# Mutating an antibody against a DUF11 domain-containing protein

The target is a DUF11 domain-containing protein from Limimaricola cinnabarinus: MGTSEGTANEGFPGDRLSYRIEVINAGTEPVTDIAIFDRTPPYTALDAAPANPVALATGVTCNVATPAPAGYSGPLNWTCTGALSPGDHGSVVFVVEIVP

The starting antibody Fv, numbered sequentially along each chain: VH: QVQLQQSGPGLVKPSQTLSLTCGISGDSISNTGAVWNWLRQSPSRGLEWLGRTFFYIRWFNDYAVSMKSRITINPDTSRNQFSLQLNSVTPEDTAVYYCAREGGNDPNAQFWVIDVWGRGTLVTVSS VL: QSVLTQPPSASGTPGQRVTISCSGSSSNIGALGANWYQQVPGKPPKLLIYYRDYRPSGVSDRFSGSKSGTSASLAISGLQSEDEADYYCEALDFSINTFVFGGGTKLTVL

Computed backbone of the complex, before any changes:
């Protein structure tokens, strides 16, 4: 059920990399209780707290479940409410900075 | 260099369908790093996002809530172009319509950044 | 009824530094900052600044962007007559999952 997409290439300290995690319901039934998990890549820290809340799709709202301020490195979690319709999609985004 | 070439009629009668086409040169409409948008601009409402089409695993279309009942955006992979159809137009739909690319291939590009715009097409809705 | 708020006009004389503000919310500018576009009359918008402070290749370093809280600012140093244009801010708004735009600022070079 969910997917992840990164735009990252190797870079220098201070460069910012954005990540989009695309969630797609490829099935024929609504999907509920969506949870999205990721983590900051090695040698990176969040440039900013991820947006919270996020309108993932019509009737689907996600909240950042783990506090993740600017400078944070580690696991990232979104907990979503509502039902993602068949064929529908949405994404959450986080941005990191490469650190020394 | 990526360029966007718009075509379509500049005058449409009320209640009819507005139809525009955007041709793409220098990029593929199936580029998974890009999102293909339609926007419009009028003096009274400024810039407005209308909708988008993009390919990621499959084709997706997203439309502005205010437009969703009247709008269709279609990709045409064989012609490397995408279209806008807006049904049941009124004089409030008079605007300059733009197609635009969001994203692209720059490794430092952020999602939701519009980096290429078409030249614009003035569409007047009048009887 | 633009979601982002810009002053409708700004002015300066050649050589001066001018700034154009853009006020938003935590769901838009507060999240990822703003993009900025220059629009010369009769032409489409052109990207000047993205992700609050990055400048595309080919854009003069006289243009700079910044973000403070839920507001963004575009600065133009060494003002020139060709800078006379409309300037728009734009951001992704995560509460509605779409772009939101400012109403534009008409910059006059005196």
């Amino acid at each position: 059920m969910g997917t992840s997409e990164g735009t990252a290439n190797e870079g220098f300290p201070g460069d910012r990399l954005s990540y989009r995690i695309e969630v797609i319901n490829a099935g024929t039934e609504p999907v509920t209780d969506i949870a999205i998990f990721d983590r900051t890549p090695p040698y990176t820290a969040l440039d900013a707290a991820p947006a919270n809340p996020v309108a993932l799709a019509t009737g689907v709202t996600c909240n950042v479940a783990t506090p993740a301020p600017a400078g944070y490195s580690g696991p990232l979690n979104w907990t979503c409410t509502g039902a993602l319709s068949p064929g529908d999609h949405g994404s959450v985004v986080f941005v990191v900075e490469i650190v020394p | 260099q990526v360029q966007l070439q718009q075509s379509g009629p500049g005058l449409v009668k009320p209640s009819q369908t507005l139809s525009l086409t955007c041709g793409i040169s220098g990029d593929s409409i199936s580029n998974t790093g890009a999102v293909w948008n339609w926007l419009r601009q009028s003096p009274s409402r400024g810039l407005e996002w209308l909708g988008r089409t993009f390919f990621y695993i499959r084709w997706f279309n997203d439309y502005a809530v205010s437009m969703k009942s009247r709008i269709t955006i279609n990709p045409d992979t064989s012609r490397n172009q995408f279209s806008l159809q807006l049904n049941s137009v009124t004089p409030e739909d008079t605007a300059v319509y733009y197609c635009a690319r969001e994203g692209g291939n720059d490794p430092n590009a952020q999602f939701w950044v519009i980096d290429v715009w078409g030249r614009g097409t003035l569409v007047t809705v009048s009887s | 009824q633009s979601v982002l708020t810009q002053p409708p006009s700004a002015s300066g004389t050649p050589g001066q530094r001018v700034t154009i503000s853009c006020s938003g919310s935590s769901s838009n500018i507060g999240a990822l900052g703003a993009n900025w576009y220059q629009q010369v009359p009769g032409k489409p918008p052109k990207l000047l600044i993205y992700y609050r402070d990055y400048r595309p290749s080919g854009v003069s370093d006289r243009f700079s962007g910044s973000k403070s809280g839920t507001s963004a600012s575009l600065a133009i140093s060494g003002l020139q007559s060709e800078d006379e244009a409309d300037y728009y801010c734009e951001a992704l708004d995560f509460s509605i999952n779409t772009f939101v735009f400012g109403g534009g600022t008409k910059l006059t070079v005196l």

All structures and effects on binding described here are computer predictions, not laboratory measurements.

## Tyrosine in place of VL Asp53

In the starting design, our first reference, VL Asp53 of CDR-L2 forms a salt bridge with the target's Arg16. What happens to predicted affinity when it becomes tyrosine?

It falls sharply, and no reliable binding pose emerges. Tyrosine is bulky and uncharged, so the likely cost is the loss of a negative partner for Arg16.

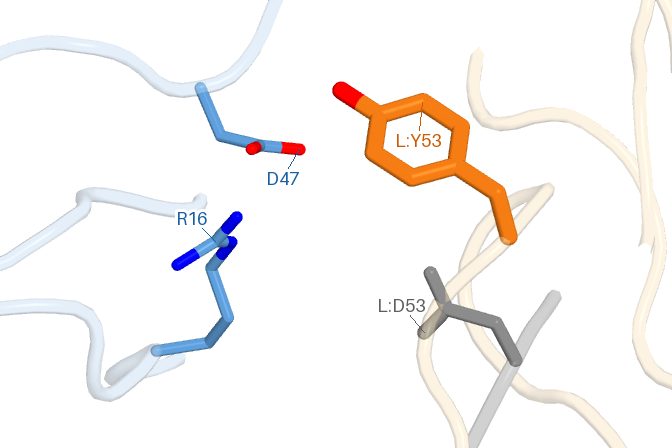
Tyrosine in place of VL Asp53, near Arg16 and Asp47, with the old side chain gray, the new one orange and target residues blue. Throughout, dashed lines are the polar contacts of just the one model drawn; the description keeps to bonds found in a majority of the models.

## Aspartate in place of VH Phe111

VH Phe111, in CDR-H3, rests against the target's Arg20. Is aspartate an upgrade?

No, it is a large predicted downgrade, with no convincing pose. An acid near arginine sounds attractive, but short, charged aspartate probably cannot replace the broad surface of an aromatic ring.

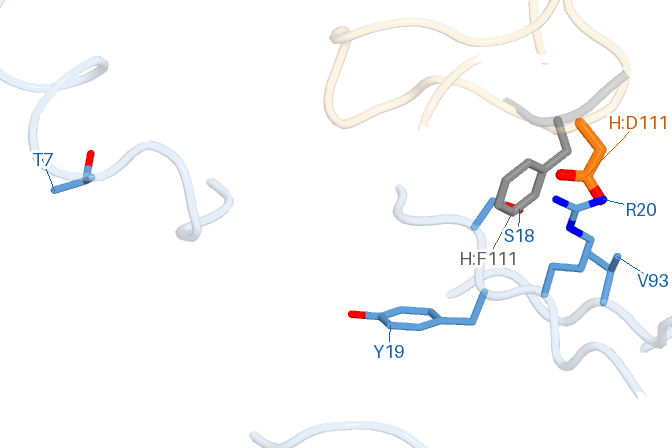
Aspartate in place of VH Phe111, with the target's Ser18, Tyr19 and Arg20.

## Serine in place of VH Phe60

VH Phe60, in CDR-H2, lies against the target's Ile24 and His89. How would serine change the interaction?

It is predicted to weaken it greatly, leaving the pose uncertain. Small, polar serine presumably leaves bare a patch that favors nonpolar cover.

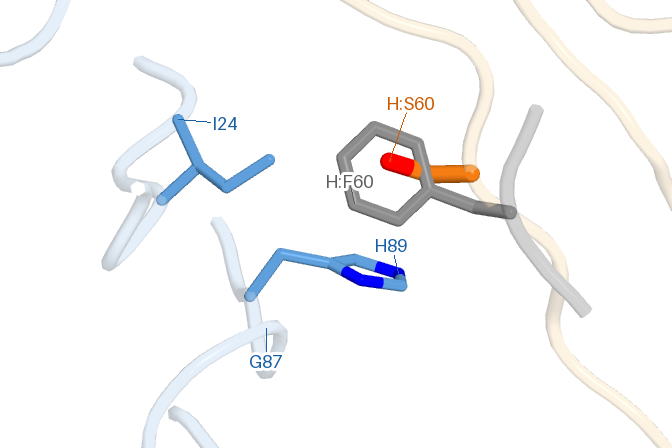
Serine in place of VH Phe60, with the target's Ile24, Gly87 and His89.

## Leucine in place of VH Phe60

The reference still has phenylalanine against the target's Ile24 and His89. Would leucine make the antibody bind any differently?

Yes, more strongly, the prediction says. The pose shifts, and leucine meets the target's Glu22 and His89. VH Phe54 gains contact with Glu22, and VH Asn61 gains a backbone hydrogen bond to His89. Less favorably, VH Arg58 eases away from the target's Gly87, and VH Arg52 approaches the like-charged Arg20.

Leucine may keep the nonpolar cover while letting the loop settle better. This design becomes the reference.

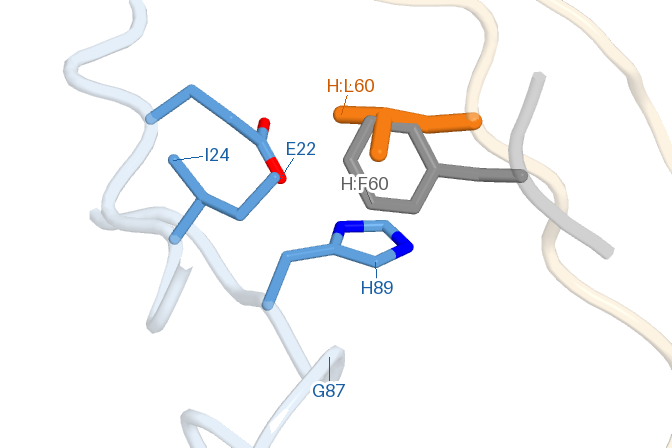
Leucine in place of VH Phe60, with the target's Glu22, Ile24, Gly87 and His89.

## Glutamate in place of VH Leu60

VH Leu60 now sits against the target's Glu22 and His89. What verdict describes the predicted effect of glutamate here?

Decline. It is a steep one, with no dependable pose. Glutamate probably brings negative charge too close to Glu22 and, like serine, lacks the hydrophobic bulk this spot seems to need.

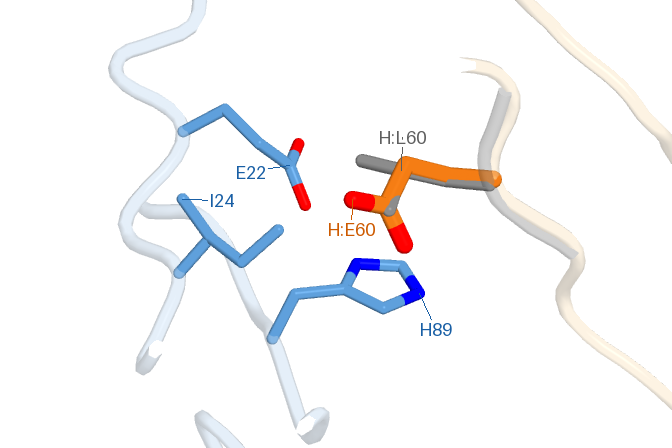
Glutamate in place of VH Leu60, laid onto the earlier pose, with the target's Glu22, Ile24 and His89.

## Tyrosine in place of VH Phe54

VH Phe54, also in CDR-H2, leans on the target's Glu22 and His89. Would tyrosine hurt the antibody's grip?

No, predicted binding holds steady, and phenylalanine stays. Tyrosine keeps those contacts and adds a hydrogen bond to Glu22. That bond may only repay the cost of taking the polar groups away from water.

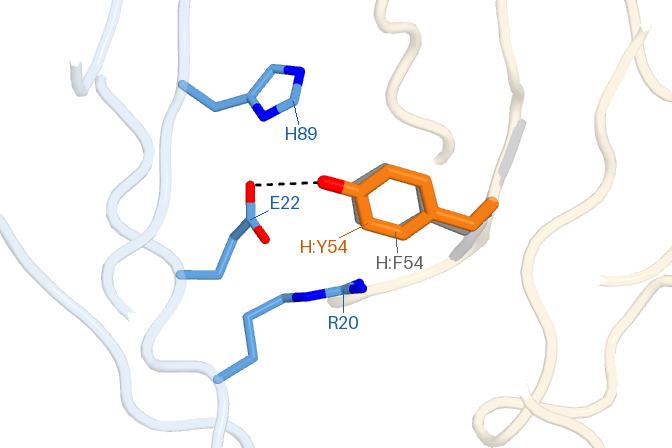
Tyrosine in place of VH Phe54, with the target's Arg20, Glu22 and His89.

## Lysine in place of VH Ala109, glutamate in place of VL Leu92

VH Ala109, in CDR-H3, grazes the target's Ser18, while VL Leu92, in CDR-L3, has no consistent contact. What happens to predicted affinity with lysine and glutamate, respectively?

It rises, and both mutations join the reference. VL Glu92 forms a salt bridge with the target's Arg20, while VH Lys109 only brushes Asp15 and Arg16. The pose shifts: VH Phe111 reaches the target's Arg16 and Val95, and VH Lys68 hydrogen-bonds to Thr58. VH Leu60 loses contact with Glu22, and VL Tyr51 loses a backbone hydrogen bond to Arg16.

The salt bridge is a plausible explanation, but neither mutation is tested alone.

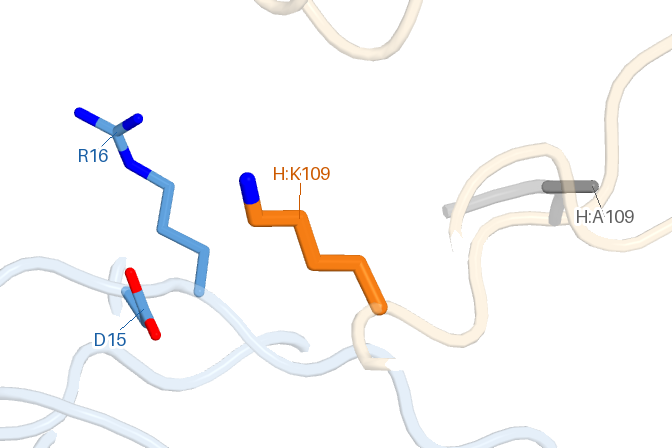
Lysine in place of VH Ala109, with the old binder laid onto the new pose, near the target's Asp15 and Arg16.

## Alanine in place of VL Gly30

VL Gly30, in CDR-L1, makes no lasting contact with the target. Is alanine an upgrade?

No, the prediction makes it a sidegrade, and glycine stays. The added methyl group only skims the target's Ala48, probably too lightly to matter.

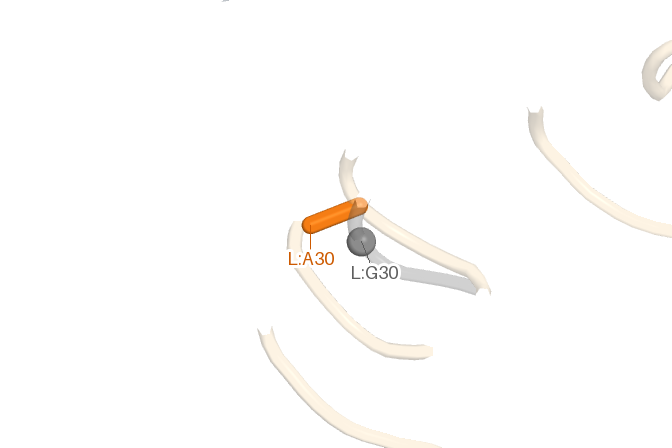
Alanine in place of VL Gly30, with no target residue close enough to be drawn.

## Isoleucine in place of VH Tyr56, aspartate in place of VL Glu92

VH Tyr56, in CDR-H2, rests on the target's Glu22, and VL Glu92 pairs with Arg20. How would isoleucine and aspartate, respectively, change the interaction?

They are expected to weaken it. VH Ile56 still meets Glu22, but VL Asp92 has no stable target contact. Aspartate is one methylene shorter than glutamate and apparently cannot reach Arg20. That is the likelier cause, though isoleucine may contribute.

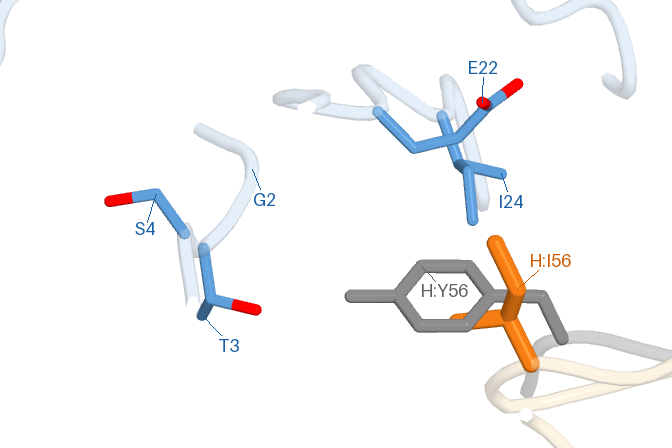
Isoleucine in place of VH Tyr56, with the target's Glu22 and Ile24.

## Leucine in place of VH Tyr56, arginine in place of VL Asn97

VH Tyr56 contacts the target's Glu22, while VL Asn97, in CDR-L3, just brushes Ala55 and Leu56. Would leucine and arginine, respectively, make the antibody bind any differently?

No, essentially no differently in the prediction, so neither is kept. VH Leu56 meets the target's Glu22 and Ile24. VL Arg97 lies along the target's Ala55, Leu56 and Ala57 and hydrogen-bonds to the backbones of Leu56 and His89. These contacts look useful and do not explain the lack of gain.

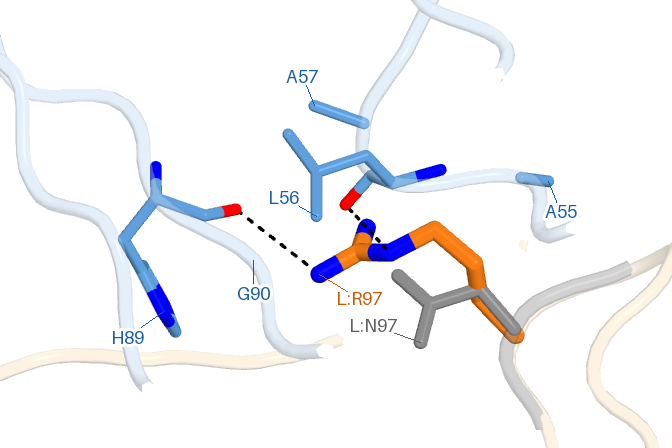
Arginine in place of VL Asn97, with the target's Ala55, Leu56, Ala57 and His89.

## Glutamine in place of VH Tyr56, serine in place of VH Arg58

VH Tyr56 lies against the target's Glu22, and nearby VH Arg58 lightly touches Ile24, Asn25, Ala26, Gly87 and Asp88. What effect is predicted for glutamine and serine, respectively?

None. The reference stands. Both new residues merely graze the target's Ile24, while VH Lys109 gains contact with Leu17 and VH Trp112 with Arg20. Either the old side chains contribute little, or these gains offset their loss.

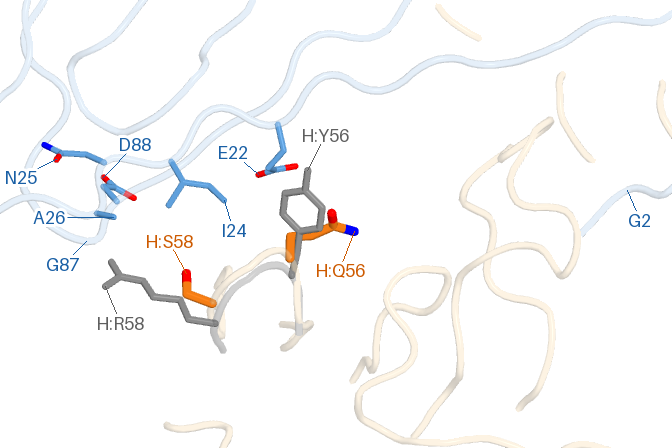
Glutamine in place of VH Tyr56 and serine in place of VH Arg58, with the target's Glu22, Ile24, Ala26 and Gly87.

## Leucine in place of VH Tyr56

This time VH Tyr56, with its contact to the target's Glu22, changes alone. Would leucine hurt the grip?

No, computed binding stays level, and tyrosine remains. Leucine again touches the target's Glu22 and Ile24, so the aromatic ring seems dispensable. This also suggests that leucine was not masking a benefit from VL Arg97 in the earlier pair.

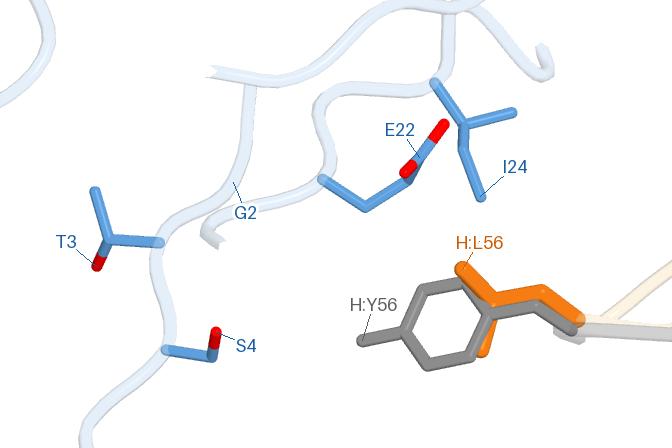
Leucine in place of VH Tyr56, with the target's Glu22 and Ile24.

## Lysine in place of VL Asn97

VL Asn97 has only glancing contact with the target's Ala55 and Leu56. What happens to predicted affinity when it becomes lysine?

It rises, making this design the reference. Lysine rests against the target's Leu56 and hydrogen-bonds to the backbones of Leu56 and His89, plausibly reaching carbonyl oxygens that asparagine cannot. Arginine made similar bonds without a gain, so contacts alone do not explain the result. Lysine's smaller tip may fit more easily.

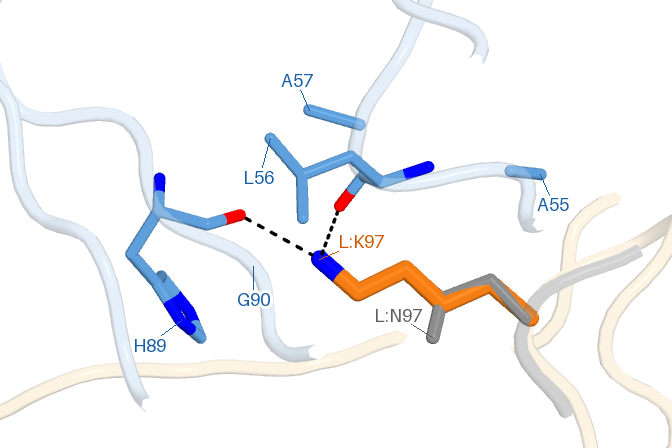
Lysine in place of VL Asn97, with the target's Ala55, Leu56, Ala57 and His89.

## Leucine in place of VH Phe54

In the current reference, VH Phe54 sits against the target's His89. Is leucine an upgrade?

No, it is another predicted sidegrade, and phenylalanine stays. Leucine makes only faint contact with His89. Since tyrosine was also neutral, snug packing here appears to matter little.

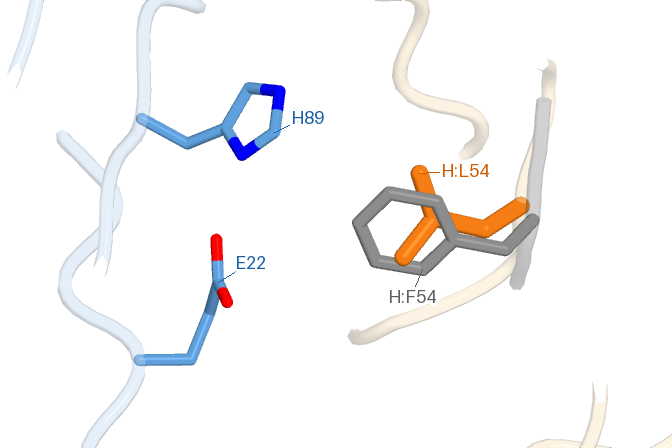
Leucine in place of VH Phe54, with the target's Glu22 and His89.

## Leucine in place of VH Phe54, serine in place of VL Asp53

VH Phe54 touches the target's His89, and VL Asp53 forms its salt bridge with Arg16. How would leucine and serine, respectively, change the interaction?

They are predicted to weaken it, and neither is kept. Neither new residue holds a target contact. VL Tyr51 also stops resting against the target's Asp47, and VL Arg52 is no longer close to Arg16.

Leucine alone was neutral, which points to serine. Both small serine and bulky tyrosine give poorer predictions at VL 53, suggesting that the missing charge is what matters.

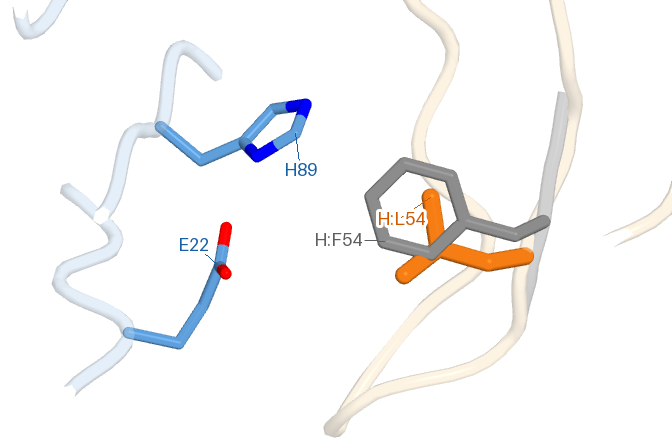
Leucine in place of VH Phe54, with the target's Glu22 and His89.

## What this target wants from a binder

The best design carries VH Leu60, VH Lys109, VL Glu92 and VL Lys97. It has a confidently modelled interface and is predicted to bind far better than the start.

Its sequence is: VH: QVQLQQSGPGLVKPSQTLSLTCGISGDSISNTGAVWNWLRQSPSRGLEWLGRTFFYIRWLNDYAVSMKSRITINPDTSRNQFSLQLNSVTPEDTAVYYCAREGGNDPNKQFWVIDVWGRGTLVTVSS VL: QSVLTQPPSASGTPGQRVTISCSGSSSNIGALGANWYQQVPGKPPKLLIYYRDYRPSGVSDRFSGSKSGTSASLAISGLQSEDEADYYCEAEDFSIKTFVFGGGTKLTVL

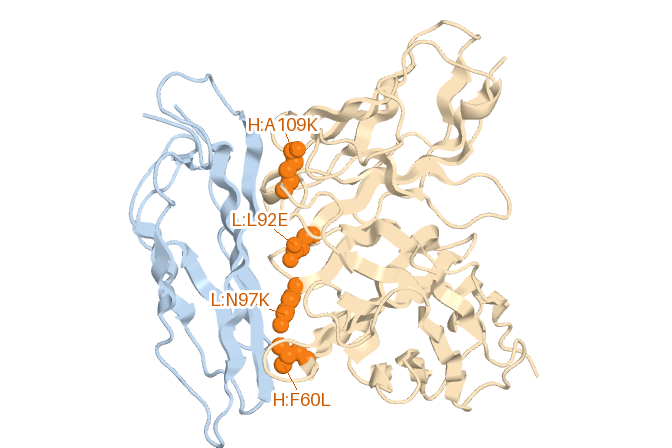
The final complex, with the target pale blue, the binder pale orange and side chains that differ from the start as orange spheres.

The predictions favor acidic partners for the target's Arg16 and Arg20. Aspartate at VL 53 serves Arg16, while Arg20 appears to need the reach of glutamate at VL 92, although that mutation's benefit was never separated from that of VH Lys109.

They also favor hydrophobic side chains at VH 60, where leucine covers the target's Ile24 and His89, and at VH 111, where phenylalanine ends up across Arg16, Leu17, Ser18 and Val95. At VL 97 they favor lysine, bonding to the backbones of the target's Leu56 and His89.

VL Tyr51, Arg52 and Tyr54 engage the target around Arg16 and Asp47, and VL Phe94 lies against Ala51, Val54 and Val93, but their importance is untested. VH 54, 56 and 58 and VL 30 look more tolerant, and added contacts there brought no predicted gain.

The predictions argue against removing the charge at VL 53, against serine or glutamate at VH 60, against aspartate at VH 111, and probably against shortening the acid at VL 92.